Designing a minibinder against a plasmid stabilization system protein

Our target is a plasmid stabilization system protein from unclassified Bacteroidales: MVVNWTDDSKRALRAISSYYHHVAGRETANKLVADIRRSVQRLERSPRMAPIDLLLEGLPERYRSLVVKKNFKVIYYIDEQEDCVYIIYVWDFRQDPKKLIGILNDWE

Our starting binder is: MREKIHRAAVMLSILADTYSAEDPEVQRLRAALLALNRLVAAGGDGRPEGRELLRRMRRDVEEVEARR

Predicted starting complex, target first:
Amino acid sequence: MVVNWTDDSKRALRAISSYYHHVAGRETANKLVADIRRSVQRLERSPRMAPIDLLLEGLPERYRSLVVKKNFKVIYYIDEQEDCVYIIYVWDFRQDPKKLIGILNDWE
Amino acid sequence: MREKIHRAAVMLSILADTYSAEDPEVQRLRAALLALNRLVAAGGDGRPEGRELLRRMRRDVEEVEARR
């Protein structure tokens, strides 16, 4: 399956890159981003490797969550009709969840 | 409009990991998300009901965060 990154997931990955560039330097940030991308690339061959998130089961997408490098969660779903995977977010478990409130601000 | 659903699902997943899937506020957020999905599936995007669900979900998140 083709792996597609949504705009939200691209922004999330760029934010992770910027944060780690600031706190640990460019080389560390670039390696981290490459490692995350490599792990996500495995979904091309094994799109069902991560379990369905049961909390979200009532939604038609049937979201799945893949843990990467123990500290990152990649949230995605499979579009069977388009034969592709959509990466909808990448979360750093060590970040403050208050950051997520802004995700809902664009509703209008 | 599925983008709004995606964002709410992301929020719910992360809050459940942080606080607990069984937390009453997390469960209220889940109920609001499922209601929003039904509204969007019925073509109700942009209606006052959709904005109210978003405000309720935002309030639920803020209440969960306030308990820390």

Every structure and effect here comes from comparing computed predictions, and none is measured.

We begin with methionine in place of both Ile5 and Ala8, in the binder's first helix. These mutations are predicted to spare affinity. Met8 settles against the target's Leu104 and Trp107, while position 5 loosens from its Leu59, perhaps an even trade. The parent, our best design so far, changes only when a step improves on it, so it stays.

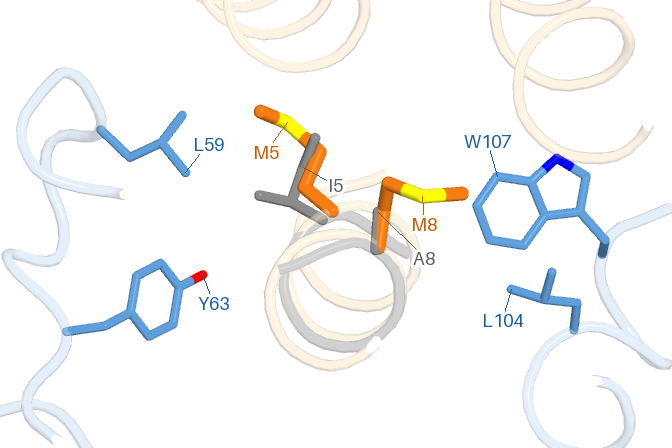
Methionine in place of Ile5 and Ala8, with old side chains gray, new ones orange, and target Leu59, Tyr63, Leu104 and Trp107 blue. These views use one predicted model apiece and draw its polar contacts as dashes; the description keeps to bonds found in a majority of the models.

The variant with leucine in place of Val10 and aspartate in place of Ser13 behaves as a compromised binder in the model. Leu10 loses the target's Ile88. Ser13 hydrogen-bonds to target Asp53 and Lys73; aspartate pairs with the lysine but brings negative charge beside Asp53, a plausible cost.

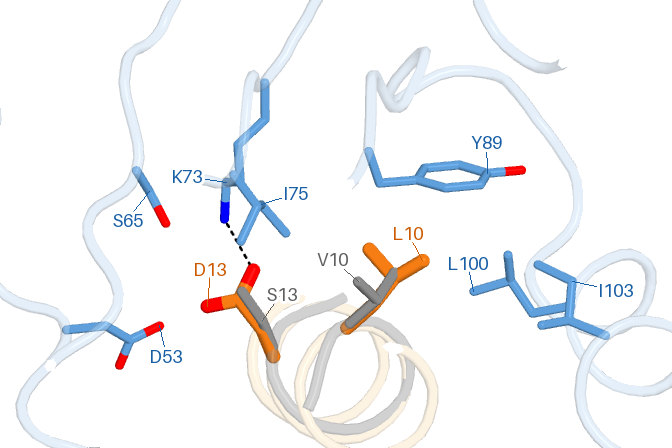
Leucine in place of Val10 and aspartate in place of Ser13, near target Asp53, Lys73, Ile75 and Tyr89.

With tyrosine in place of His6 and lysine in place of Arg51, the variant, set against the parent, is a weaker predicted binder. The larger ring keeps most of histidine's packing, but its hydrogen bond goes to target Tyr77 instead of Tyr63. Position 51, in the third helix, only grazes the target either way.

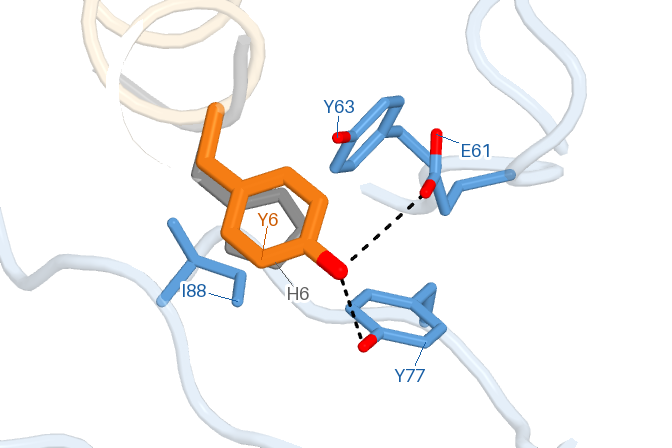
Tyrosine in place of His6, near target Tyr63 and Tyr77.

Given isoleucine in place of Arg7 and alanine in place of Arg58, the binder keeps its predicted affinity. Position 7 trades salt bridges to target Asp8 and Asp106 for wider packing, and position 58 loses its hydrogen bond to target Asn105. Removing a positive charge beside the target's Arg11 may help balance things.

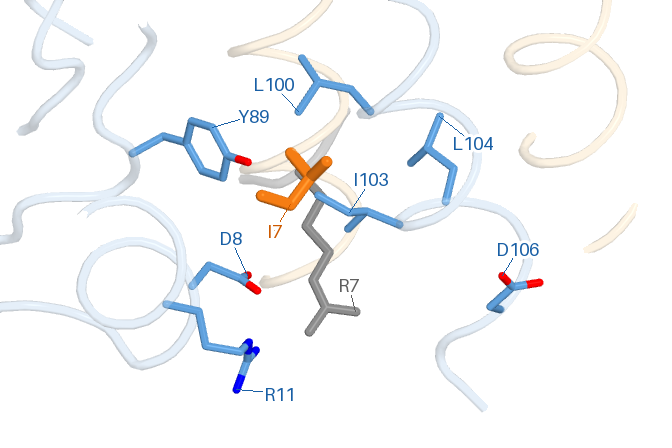
Isoleucine in place of Arg7, near target Asp8, Arg11 and Asp106.

Were the binder to take threonine in place of Lys4 and lysine in place of Ser13, we would expect no real change in binding. Thr4 largely releases the target's Trp107. Lys13 forms a salt bridge with target Asp53 but sits near target Lys73, so attraction and repulsion may cancel.

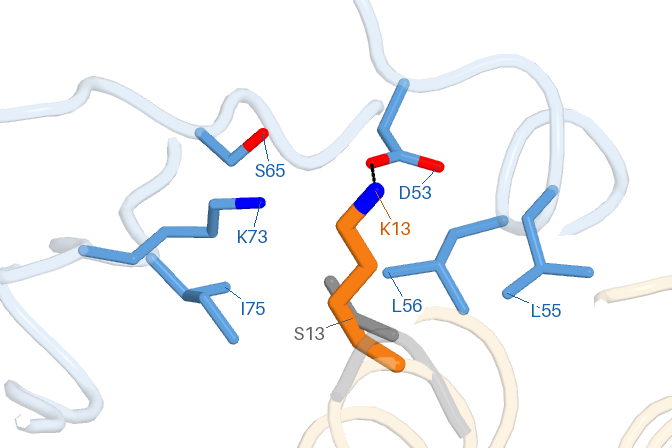
Lysine in place of Ser13, near target Asp53 and Lys73.

Per the model, methionine in place of Ala9 with leucine in place of Arg51 probably impairs recognition. Ala9 rests against target Leu56 and Tyr63. Methionine reaches further, but the binder's Ile5, Val10 and Ser13 each lose a contact, which suggests crowding. Leu51 makes no lasting contact.

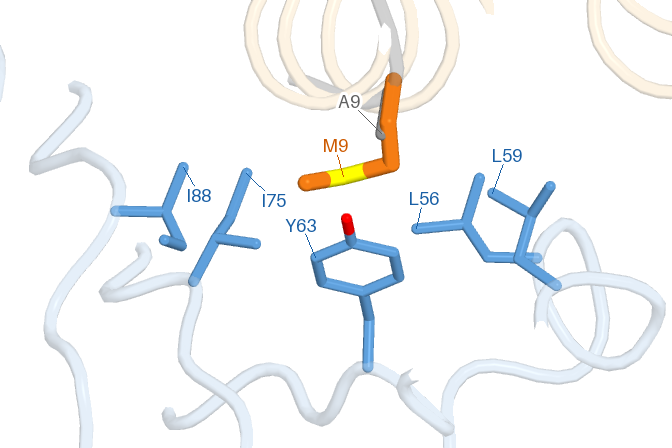
Methionine in place of Ala9, near target Leu56, Leu59 and Tyr63.

The next mutations, arginine in place of Lys4 and isoleucine in place of Asn37, compromise predicted affinity. Position 4 moves its hydrogen bond along the target backbone from Trp107 to Glu108. Ile37, in the second helix, adds target Pro60, but the binder's Ile5 and His6 lose some packing, which may outweigh that.

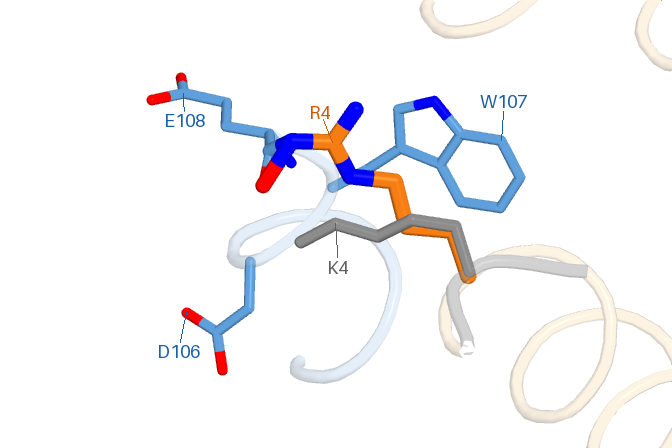
Arginine in place of Lys4, near target Trp107 and Glu108.

The variant with tyrosine in place of Gly50 and isoleucine in place of Val61 behaves as an improved binder in the model, and becomes the parent. The contacts don't explain it: Tyr50 has no steady partner, and position 61 merely brushes target Leu104 instead of Ile101. Replacing a flexible glycine might steady the third helix.

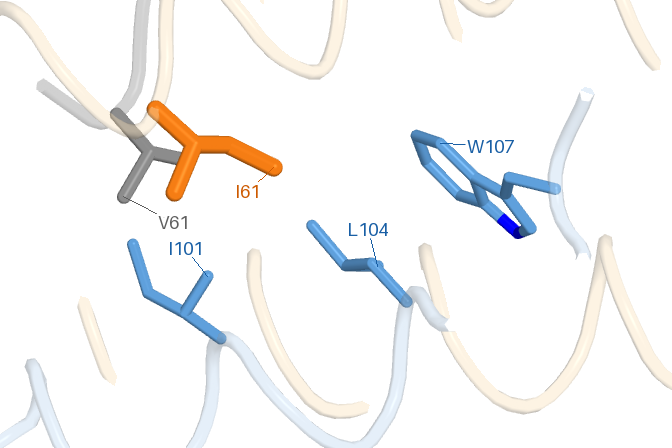
Isoleucine in place of Val61, near target Ile101 and Leu104.

With leucine in place of Arg7 and methionine in place of Asp17, the binder gains predicted affinity, and we carry both forward. Salt bridges to the target's Asp8 and Lys73 give way to packing against those same residues. Leu7 also reaches target Trp107, as the binder's Val10 and Met11 now do, and Met17 reaches target Phe93. Covering these aromatic rings may be the benefit.

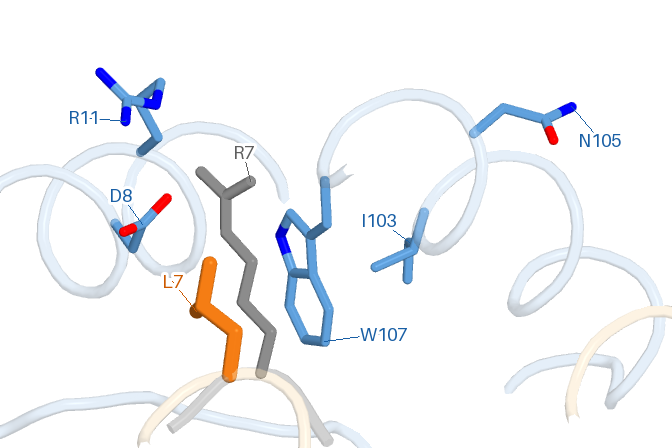
Leucine in place of Arg7, near target Asp8, Arg11 and Trp107.

Were the binder to take phenylalanine in place of Met11 and isoleucine in place of Leu33, we would expect a large loss of binding. Met11 lies against target Leu100, Ile103, Leu104 and Trp107, whereas phenylalanine keeps only Leu100, perhaps because a rigid ring fits less readily. Position 33 still meets target Leu59.

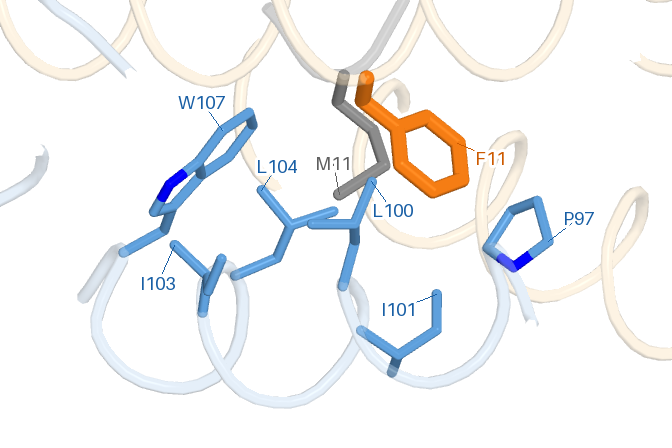
Phenylalanine in place of Met11, near target Leu100, Leu104 and Trp107.

Per the model, lysine in place of Arg55 with phenylalanine in place of Arg68 probably impairs recognition severely. Position 55 loses a glancing contact with target Glu108, while the terminal Phe68 gains target Pro97 and Lys98. The cost may lie elsewhere, since the binder's Leu7 and Val10 both leave target Trp107.

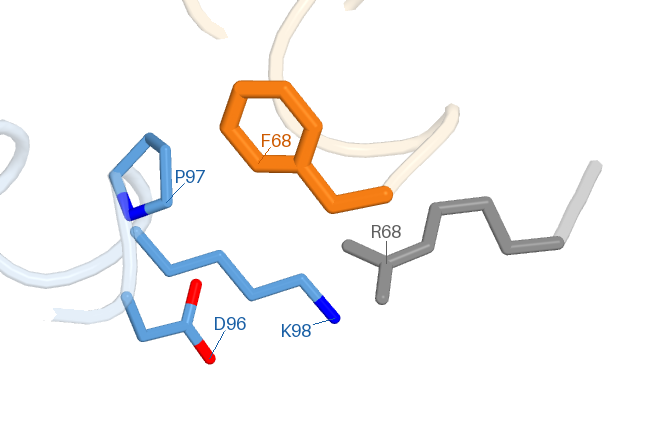
Phenylalanine in place of Arg68, near target Pro97 and Lys98, with the old binder laid onto the new pose.

Two mutations, lysine in place of Tyr19 and methionine in place of Val26, compromise predicted affinity. The old residues only skim target Pro97 and Leu55, and the new ones hold nothing steadily, so local contacts say little. Again, the binder's Leu7 and Val10 lose target Trp107.

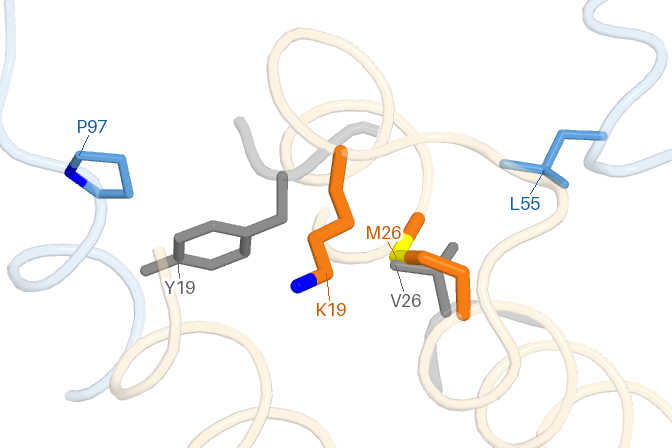
Lysine in place of Tyr19 and methionine in place of Val26, with target Leu55 and Pro97.

The variant with aspartate in place of Met17 and tyrosine in place of Asp60 behaves as an improved binder in the model, and is our new parent. Asp17 restores the salt bridge to target Lys73 while keeping contact with its Phe93. Position 60 has no stable target contact before or after, though it could contribute indirectly.

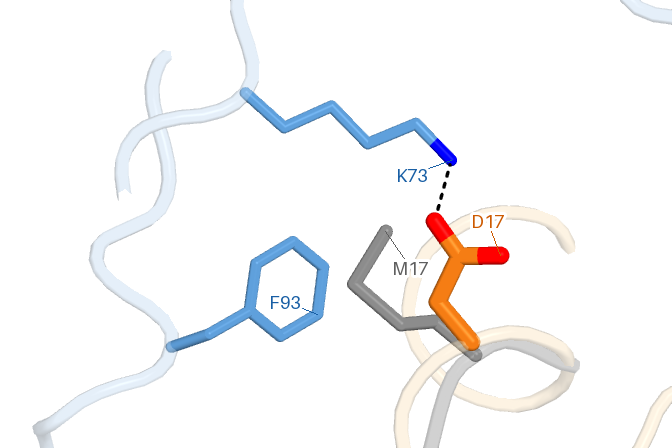
Aspartate in place of Met17, near target Lys73 and Phe93.

With arginine in place of Leu7 and glycine in place of Tyr50, the variant is a far weaker predicted binder than the parent. Arg7 pairs with target Asp8 and Asp106 but leaves its Trp107. In this parent, Tyr50 hydrogen-bonds to that tryptophan's backbone. Glycine loses the bond, and the binder's nearby Leu54 and Met57 shed some packing.

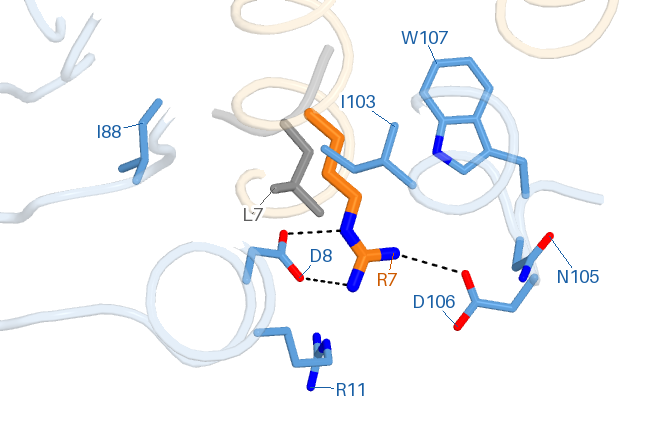
Arginine in place of Leu7, near target Asp8, Arg11, Asp106 and Trp107.

Given arginine in place of Leu7 and histidine in place of Asn37, the binder keeps its predicted affinity. Here Arg7 pairs with target Asp8 while staying on its Trp107, and His37 adds target Pro60. This points to losing Tyr50 as the previous step's main problem, although His37 could be masking a cost of arginine.

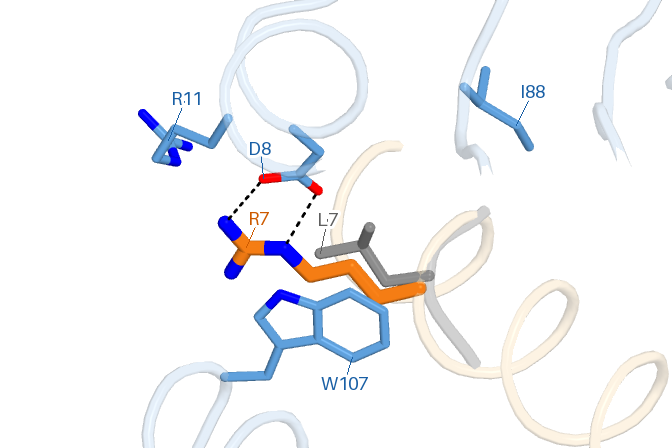
Arginine in place of Leu7, near target Asp8, Arg11 and Trp107.

Were the binder to take tyrosine in place of Met11 and isoleucine in place of Leu33, the predicted result would be a large loss of binding. Tyr11 keeps target Leu100 and Leu104 but loses Trp107, while Ile33 stays on target Leu59. Both aromatic replacements thus abandon the tryptophan, but both come with Ile33, so we cannot separate the blame.

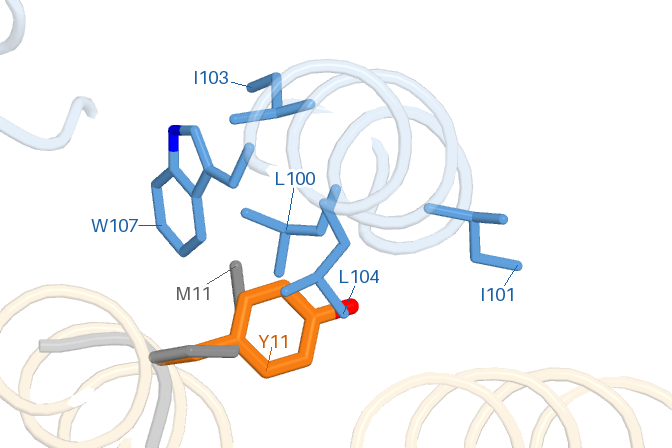
Tyrosine in place of Met11, near target Leu100, Leu104 and Trp107.

Per the model, isoleucine in place of Thr18 with valine in place of Glu65 probably impairs recognition greatly. The positions keep their respective target partners, Pro97 and Lys98, and valine even removes a like charge near target Asp96. The binder's His6 loses packing against target Tyr63, but the contacts hardly explain so large a drop.

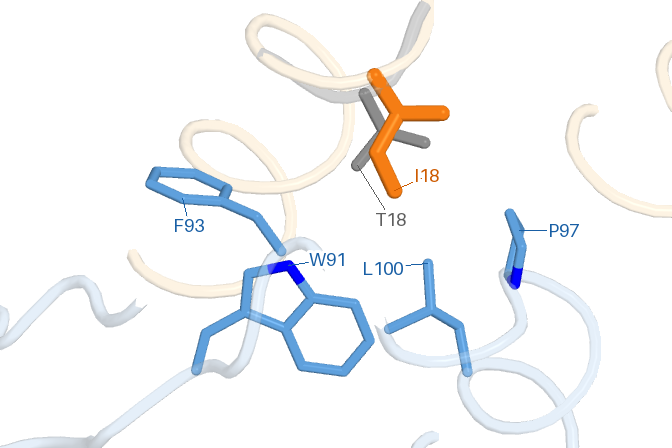
Isoleucine in place of Thr18, near target Phe93 and Pro97.

The mutations arginine in place of His6 and valine in place of Asn37 spare predicted affinity, so the parent stands. Arg6 gives up hydrogen bonds to target Tyr63 and Tyr77, and a salt bridge to its Glu61 may compensate. Position 37 shifts from target Leu59 to Pro60.

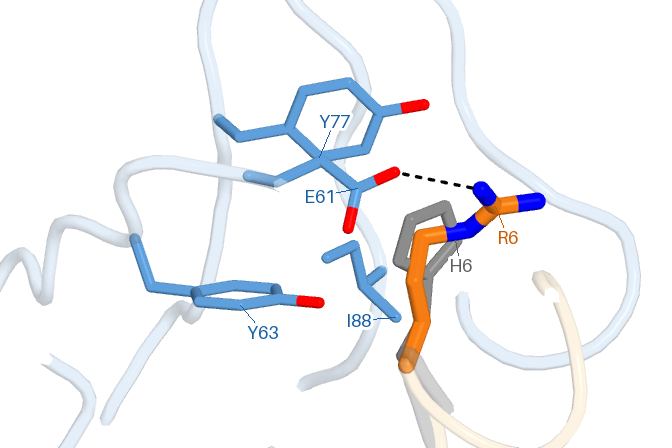
Arginine in place of His6, near target Glu61, Tyr63 and Tyr77.

The best design, predicted to bind far better than the start, carries the new residues Leu7, Tyr50, Tyr60 and Ile61: MREKIHLAAVMLSILADTYSAEDPEVQRLRAALLALNRLVAAGGDGRPEYRELLRRMRRYIEEVEARR

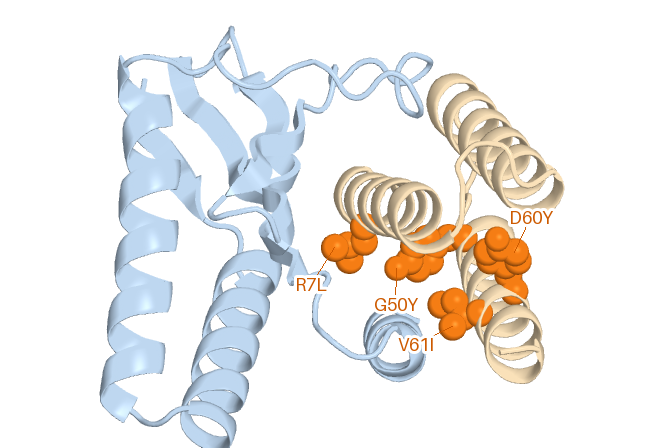
The final complex, with the target pale blue, the binder pale orange and side chains that differ from the start as orange spheres.

So what does this target want? The predictions favor a first helix with a nonpolar face: small Ala9 against target Leu56 and Tyr63, Val10 and Ile14 on the target's strands, and Leu7 and flexible Met11 against its Trp107, though position 7 also tolerates arginine. They favor matched polar partners too, with His6 bonding to the target's tyrosines, neutral Ser13 between its Asp53 and Lys73, and Asp17 pairing with that lysine.

In the second helix, Leu33 and Leu34 cover target Leu59. In the third, the predictions favor Tyr50 at the backbone of target Trp107 and nonpolar Leu54, Met57 and Ile61 along the target's helix. They disfavor variants with glycine at binder position 50, more bulk at 9 or 10, an acid at 13, tyrosine at 6, or an aromatic ring at 11 alongside Ile33, as well as the nonpolar replacements tried at 18, 65 and 68. Because the mutations come in pairs, each single-position preference remains an inference.